The starting design is an 82-residue helical minibinder that rests its second and third helices against large ribosomal subunit protein uL24 from Prochlorococcus marinus. Every structure and binding effect described here is a computer prediction, and none has been measured.

The target sequence is MFNLNQTKKASLPIKMRIRKGDTVQVINGKEKGKTGEVLKTLPIENRVIVQGINLRTRHVKPTQEGESGRIVTEEASLHASNVMVYSTKQKTASRVEVFIDKDGSKKRRLKKTGELID

The binder starts as PPPITEEELIKILKKYEKELSKEAFEDVEKTIKFVVSKGFKKNKELLEALLPYVDYFIWDLKGDEKALKKLYKELKELKEEQ

Here is the predicted structure of the unmutated complex.
């Protein structure tokens, strides 16, 4: 995780504190309360793709010889402000804080619980 | 120094294509196109905007860490030459 202090000189700040593989909980909208694993982050848009969340169904047109189309269900992205990292141990969602560990590496912990997640 | 182009940055990225996962390559490629599209007037400013994204991907895409660190170093050296 990059440190926001290190990016003060950069023109395009990155606000993403969510990582691929995190468990997150939806905190707003019709899917509020659902949890899932982050499949991909989209830092340019500040969006995430979460397993089982924001599912969209598309009818994919058949190629020339495939007489029937296919139904594809996939997760659409949602804005990162609509999720928080979820502690399965504490059964609660929390915002994340970044700190520098003794070895100089950037680590994350849940602000609400103090749980280390890296 | 002459303006660094999208094509030049993609050429640098392609040096690492065989070492990077498809996901990592596509993420960096998309990011290069995005950052170039912002129209920075100075090469140093362009690279200062790009490098934090590569650093983020180093952290986010754990299987690609070694290759992305090499890319980061090359881009940082390019920045210092400006």
């Amino acid at each position: 995780m990059f440190n926001l202090n290190q990016t003060k000189k950069a023109s395009l700040p990155i606000k993403m504190r969510i990582r691929k593989g995190d468990t997150v909980q939806v905190i707003n909208g019709k899917e509020k309360g659902k949890t899932g694993e982050v499949l991909k982050t989209l830092p340019i848009e500040n969006r995430v793709i979460v397993q089982g969340i924001n599912l969209r169904t598309r009818h994919v047109k058949p190629t020339q010889e495939g007489e029937s189309g296919r139904i594809v269900t996939e997760e659409a992205s949602l804005h990162a402000s609509n999720v928080m990292v979820y502690s399965t141990k504490q059964k609660t969602a929390s915002r994340v804080e970044v700190f520098i560990d003794k070895d100089g590496s950037k680590k994350r912990r849940l602000k609400k619980t103090g749980e280390l997640i890296d | 120094p002459p303006p660094i182009t999208e094509e030049e940055l993609i050429k640098i990225l392609k040096k690492y294509e065989k070492e990077l996962s498809k996901e990592a390559f596509e993420d960096v490629e998309k990011t290069i196109k995005f950052v170039v599209s912002k129209g920075f007037k100075k090469n140093k400013e362009l690279l200062e905007a790009l490098l934090p994204y590569v650093d983020y991907f180093i952290w986010d895409l754990k299987g690609d860490e070694k290759a992305l660190k090499k890319l980061y170093k090359e881009l940082k050296e390019l920045k210092e030459e400006q």

On binder helix 2, E23 forms salt bridges with target K20 and K40, D27 pairs with that same K40, and K30 pairs with target E45. Binder K30 and F34 also lean on target I44. On helix 3, Y53, Y56 and F57 gather around target P43, W59 lies against target R19 and R108, and D60 hydrogen bonds to target T41 and the K20 backbone. Each trial makes substitutions in the best design so far, the incumbent, and is compared with it.

Would ordering A49R give me a better binder than I have now? Yes, the prediction is a better binder. On helix 3, arginine only grazes target S11, as alanine does, but nearby binder P52 gains packing against target I14. The benefit may therefore be indirect. A49R is carried forward.

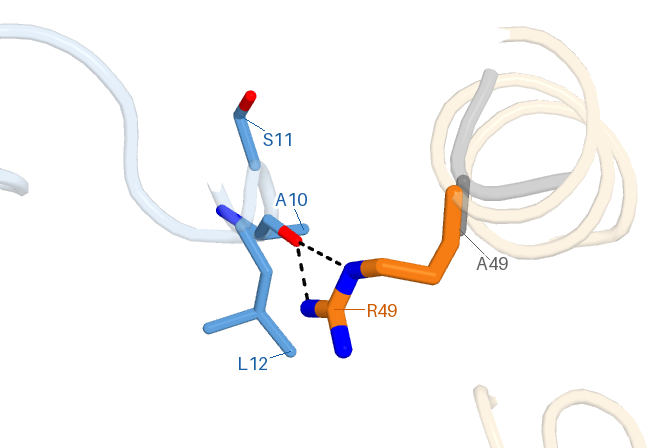
A49R beside target A10, S11 and L12, with the old side chain gray, the new one orange and target residues blue. These views use one predicted model apiece and draw its polar contacts as dashes; the text follows the consensus of the predictions, so the two can differ.

What does T31F do to binding? Predicted binding becomes far weaker. The helix 2 threonine rests on target I44, and phenylalanine reaches P43 as well. Contacts appear near the target's N-terminus, but binder E23 loses target K40, and binder K30 loses target I44 and E45. The ring may be crowding out useful neighbors.

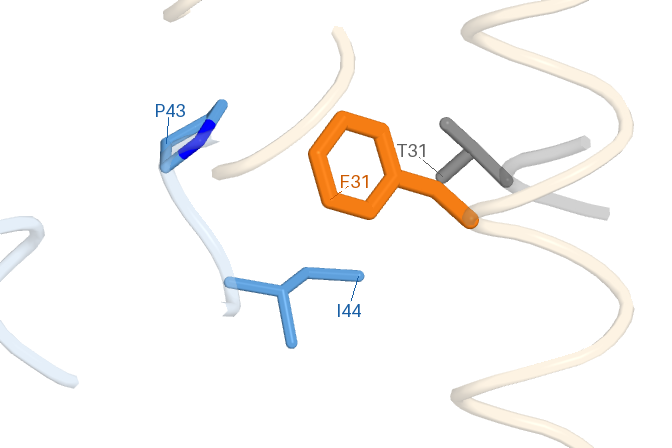
T31F beside target P43 and I44.

Is binding worse or better with A24V, T31V and L61Q? Neither, as the computed result is about the same. Valine 31 keeps threonine's packing on target I44, while binder positions 24 and 61 make no lasting contact before or after. The binder picks up target K8 but loses E23's salt bridge to target K20 and D60's hydrogen bond to target T41, perhaps an even trade. The incumbent stays.

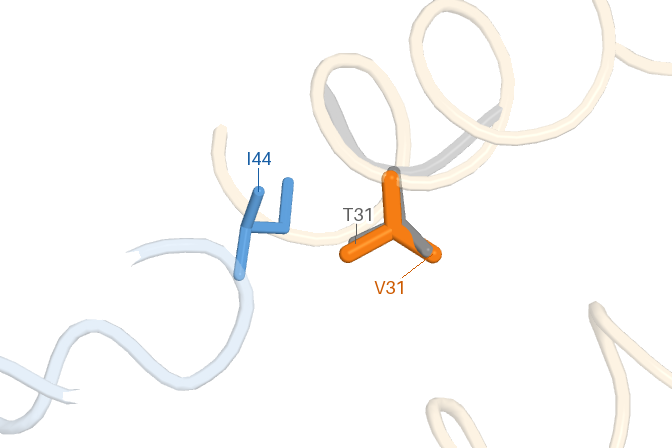
T31V beside target I44.

Is T31V on its own going to bind the target worse? Yes, far worse in the prediction. Swapping a hydroxyl for a methyl preserves packing on target I44, yet the binder shifts: its K30 leaves target I44 and E45, and its P52 leaves target I14. The contacts do not explain why the previous combination tolerates this valine.

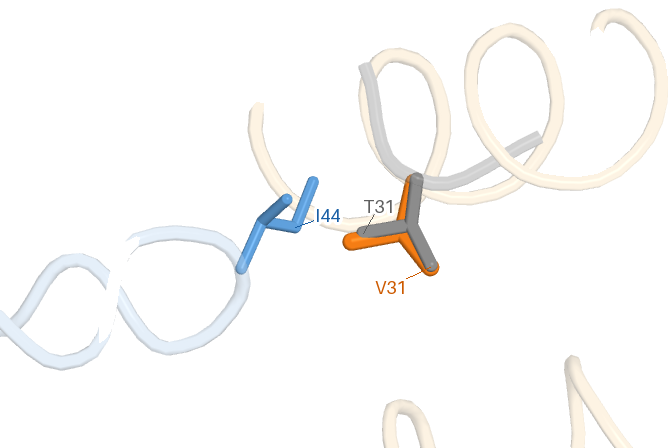
T31V as a single substitution, with target I44.

Is it true that E45D, K70R and E77K would boost affinity? No, predicted affinity drops sharply, and no reliable binding arrangement emerges. Binder E45 on helix 3 and K70 and E77 on helix 4 have no steady hold on the target to lose, so the contacts leave this result unexplained.

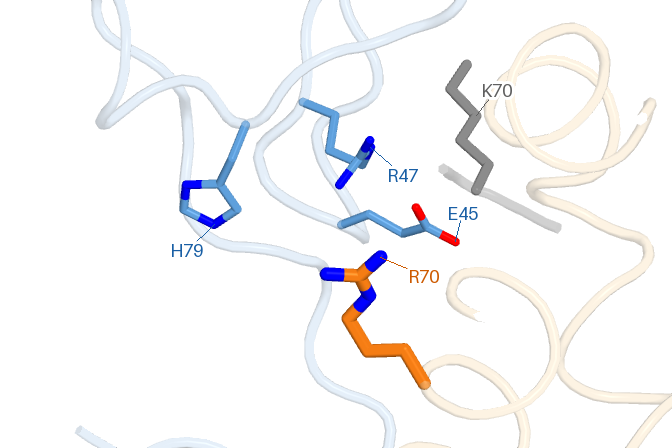
K70R near target E45, R47 and H79, with the old binder laid onto the new pose.

Should we agree that R49Q with P52H beats the incumbent? No, it is predicted to be about equal. Where arginine skims target S11, glutamine packs against it and hydrogen bonds to the S11 and L12 backbone. Histidine extends proline's contact with target I14 to L12 and P13. A fuller interface need not be a better one, and neither substitution is kept.

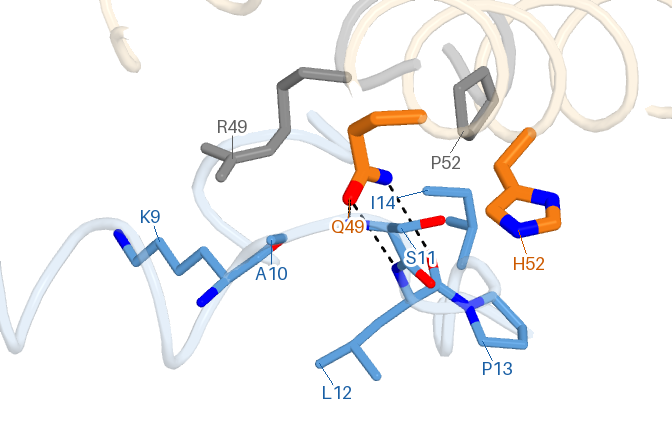
R49Q and P52H along target K9 through I14.

Would R49L, P52G and W59M get me a better binder? No, the prediction is a worse one. Leucine and glycine only brush target P13 and I14, giving up proline's packing. Methionine lies against target R19 and K106 but lacks tryptophan's contact with R108 and its backbone hydrogen bond to R19. Binder D60 also loses target T41. A flat ring suits arginine neighbors, so its removal is a plausible cause, though not an isolated one.

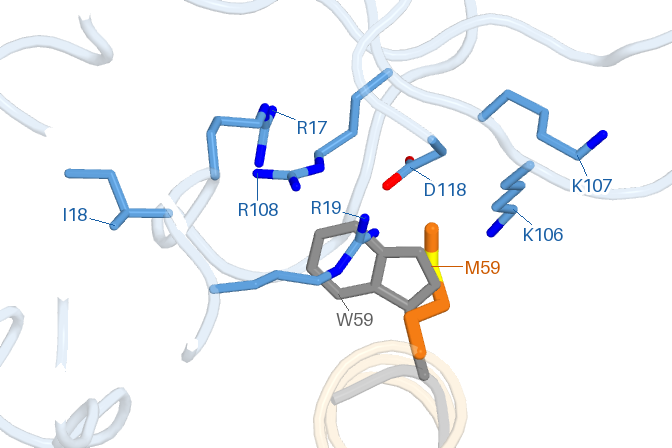
W59M among target R19, K106, R108 and their neighbors.

What consequence does binder E45L have for binding? Essentially none is predicted. Neither side chain holds a steady contact from this helix 3 position. Binder P52 trades target I14 for S11 and L12, and binder K30 loses its salt bridge to the target's own E45, suggesting that this bridge can be spared. The incumbent remains.

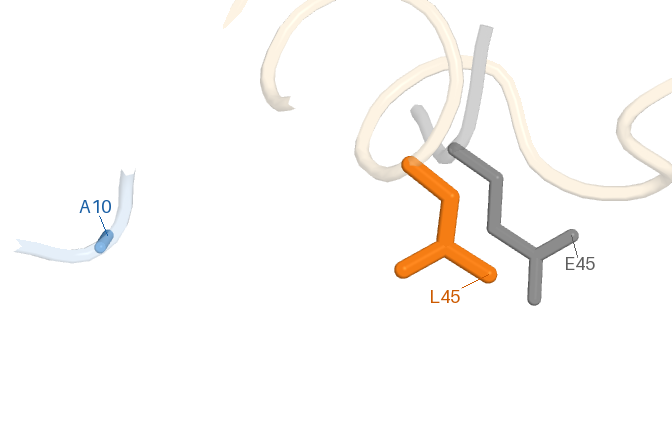
E45L near target A10.

Does the binder fare worse or better with T31Y and D60L? Far worse, by prediction. Tyrosine expands threonine's packing to target P13 and P43 and hydrogen bonds to the P43 and I44 backbone. Leucine touches target R19, but its nonpolar side chain cannot replace aspartate's hydrogen bonds to K20 and T41. The binder shifts, and its E23 and D27 lose their salt bridges. Either substitution could be responsible.

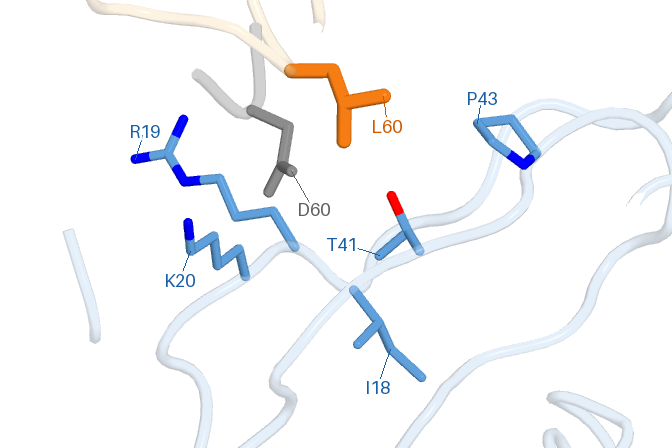
D60L beside target R19, K20 and T41.

Is the E23Y, Y53L and W59H variant going to bind worse? Yes, it is expected to bind far worse, with no dependable pose. It removes the charge that pairs with target K20 and K40, the ring covering target I14, P43 and I44, and the broad indole against target R19 and R108. Their separate costs are unknown.

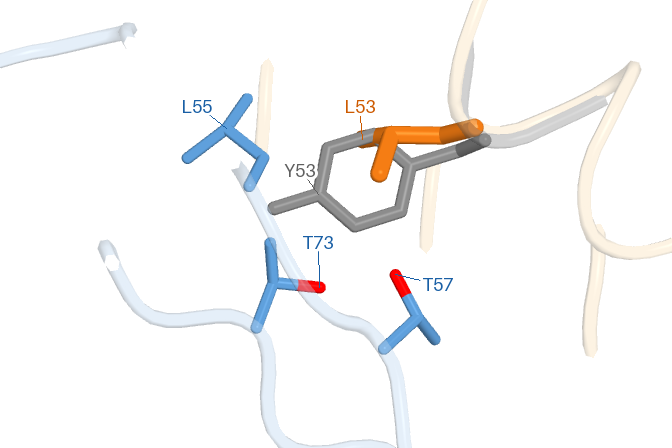
Y53L near target L55, T57 and T73, with the old binder overlaid on the new pose.

Is it true or false that F34Y, E45D and D60E would raise affinity? False, computed affinity goes down. Tyrosine keeps phenylalanine's contact with target I44, and the previously unengaged position 45 just grazes target K9. Glutamate preserves aspartate's hydrogen bonds and adds packing on target R19. Binder P52 does lose target I14, but so it does with E45L, leaving no clear explanation.

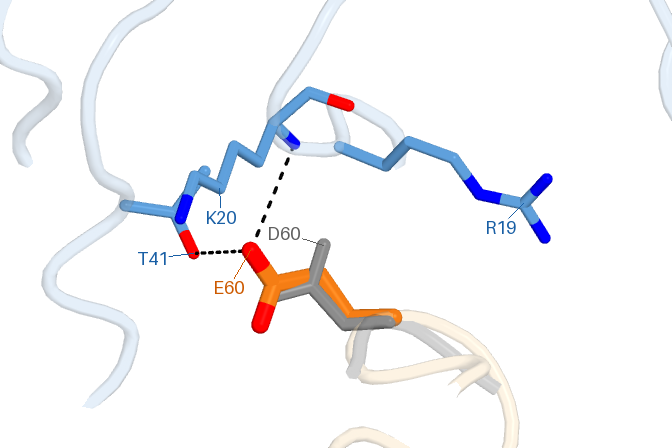
D60E with target R19, K20 and T41.

Would you agree that R49M with P52V binds better than the incumbent? The prediction agrees, though only slightly. Methionine gives up arginine's faint touch on target S11, and valine sits against target I14 as proline does. Valine may suit helix 3 better because it has the backbone NH that proline lacks, but the contacts show no clear cause. Both substitutions are carried forward.

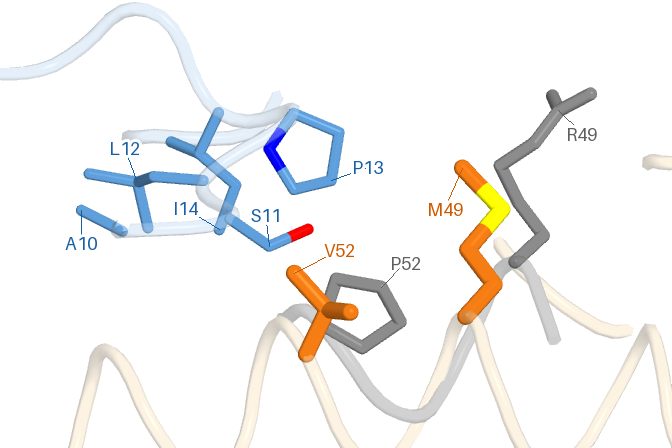
R49M and P52V along target A10 through I14.

Would ordering E23Q with F57V give me a better binder? No, the modelled binder is far worse and cannot be placed with confidence. Glutamine removes the negative charge facing target K20 and K40, and valine replaces the ring resting on target P43. Lost charge pairing, lost packing or both could matter.

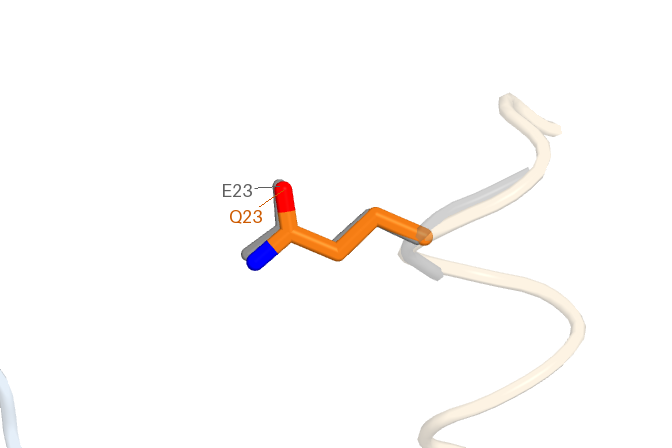
E23Q with the old binder laid onto the new pose and no target residue close enough to draw.

What happens to binding with Y56L, W59D and D60W? It is predicted to become far weaker, without a trustworthy pose. In the incumbent, Y56 packs against target I14, M16 and P43 while hydrogen bonding to T41 and the I18 backbone, a double role that leucine's side chain cannot fill. The ring against the target's arginines and the small acid beside its T41 disappear too.

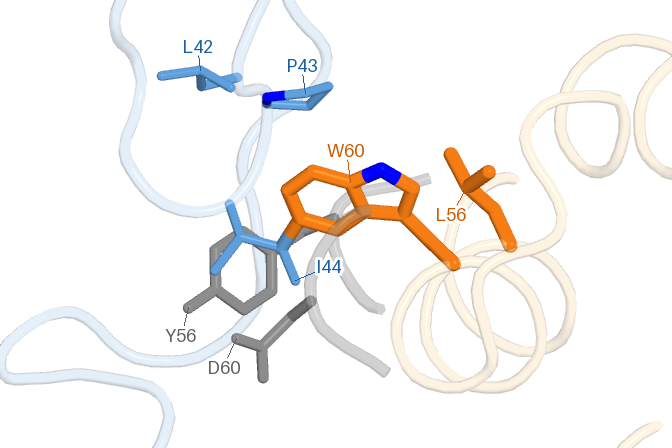
D60W and Y56L near target L42, P43 and I44, with the old binder overlaid on the new pose.

Is binding worse or better with M49G, V52G and G63E? Better, according to the prediction. Methionine has no lasting contact, whereas G49 makes a backbone hydrogen bond to target S11. G52 only skims target I14, where valine packs, and loop position 63 stays unengaged. Binder V35 and K38 gain target L12 and binder F40 gains target S11, although binder D55 loses a salt bridge to target K106. Removing side chains may let the target loop settle closer, but no substitution is tested alone. All three are carried forward.

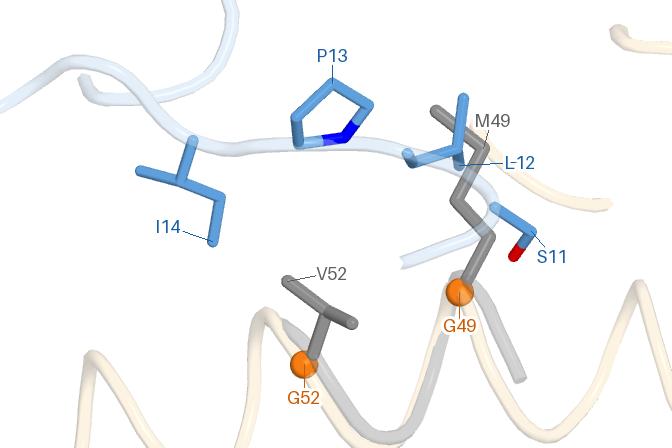
M49G and V52G beside target S11, L12, P13 and I14.

Will the Y56T, W59Q and D60Q variant bind worse? Yes, far worse as computed, and no convincing pose is found. Threonine keeps a hydroxyl but probably lacks tyrosine's reach toward target I18 and T41. The glutamines replace the ring against target R19 and R108 and the carboxylate beside K20, so hydrogen bonding ability alone seems insufficient here.

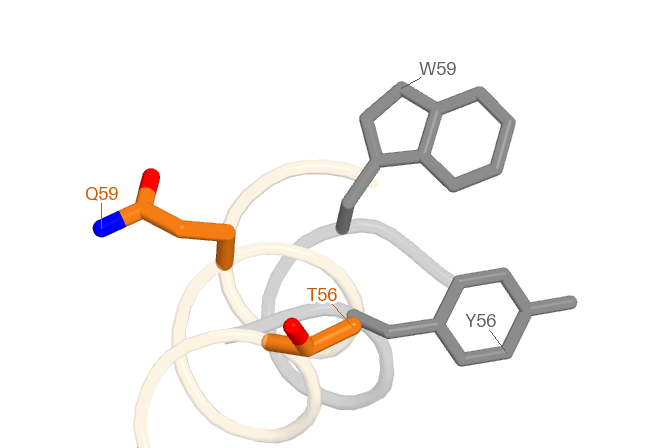
Y56T and W59Q with the old binder laid onto the new pose and no target residue within drawing range.

Is it true that E23D, Y56R and F57L would boost affinity? No, expected affinity falls steeply and the binder's placement becomes uncertain. Aspartate shortens the reach to target K20 and K40, arginine puts a charge where tyrosine meets nonpolar target I14, M16 and P43, and leucine removes another ring from P43. Any of these might contribute.

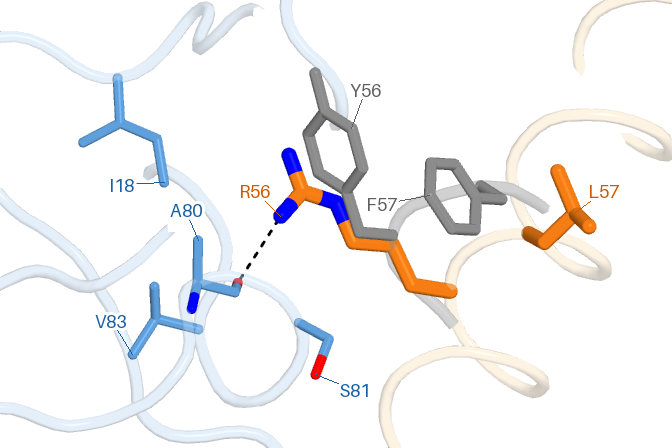
Y56R and F57L near target I18, A80, S81 and V83, with the old binder overlaid on the new pose.

Should we accept the claim that F40Y, Y53V and W59Y improve on the incumbent? No, predicted binding is far worse, with no reliable pose. In the incumbent, loop residue F40 rests on target S11 and L12, Y53 spans target L12, I14, P43 and I44, and W59 covers target I18, R19 and R108. Smaller side chains at 53 and 59 may fail to span those surfaces, though the added hydroxyl at 40 could also matter.

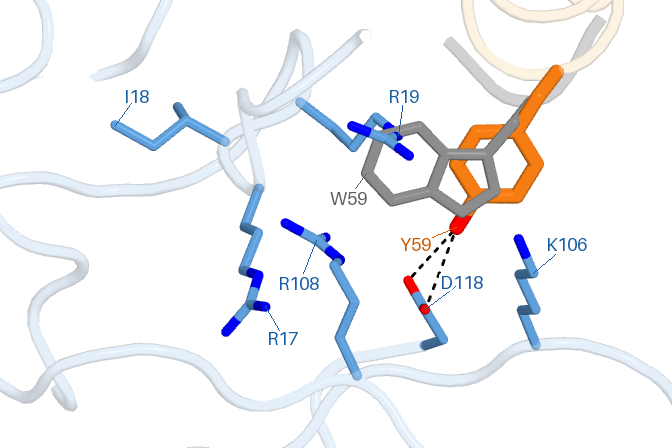
W59Y among target I18, R19, R108 and their neighbors.

Would D60Y give me a better binder than I have now? No, the prediction is a far worse one. Tyrosine packs against target R19, K20 and T41 and hydrogen bonds to the T41 backbone, but aspartate's bond to the K20 backbone is gone. Binder E45 and G49 also lose their backbone bonds to target S11. A compact carboxylate appears to fit this site better than a bulky ring.

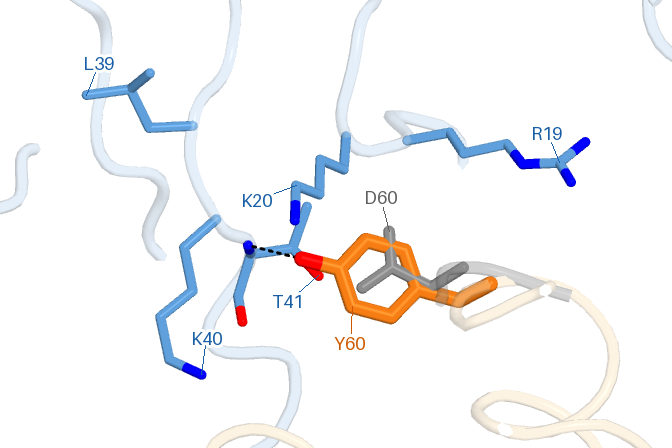
D60Y beside target R19, K20 and T41.

The best design overall differs from the start by A49G, P52G and G63E. It is predicted to bind far better than the start, with a confidently modelled interface.

Its sequence is PPPITEEELIKILKKYEKELSKEAFEDVEKTIKFVVSKGFKKNKELLEGLLGYVDYFIWDLKEDEKALKKLYKELKELKEEQ

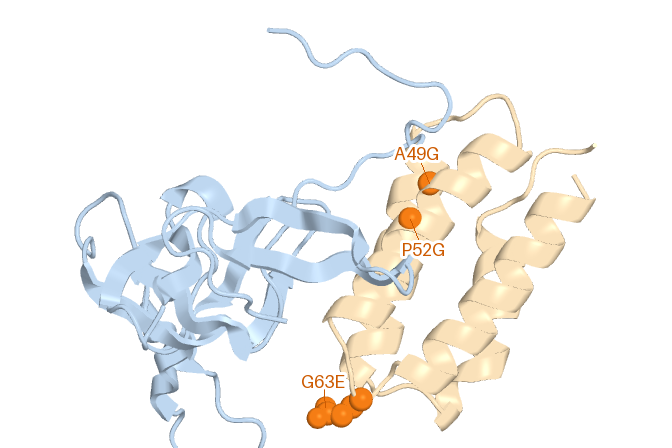
The final complex, with the target pale blue, the binder pale orange and side chains that differ from the start as orange spheres.

For this target, the predictions favor an aromatic face on binder helix 3: Y53, Y56 and F57 over the nonpolar patch of target I14, P43 and I44, and W59 against target R19 and R108. Every trial that alters these rings fares worse, though always with several substitutions at once. Beside them, the favored residue at 60 is aspartate, hydrogen bonding to target T41 and the K20 backbone. On helix 2, the favored design keeps acidic E23 and D27 facing the target's lysines, with K30, T31 and F34 against target I44.

The predicted gains come from trials that change binder position 49, alone or alongside 52. Glycines there, introduced with E63, accompany backbone bonding to target S11 and packing of binder V35, K38 and F40 around target L12. The predictions argue against replacing T31 with a ring or with valine alone, putting bulk at 60, or trimming the aromatic face, and they give little reason to chase extra contacts at the expense of those already in place.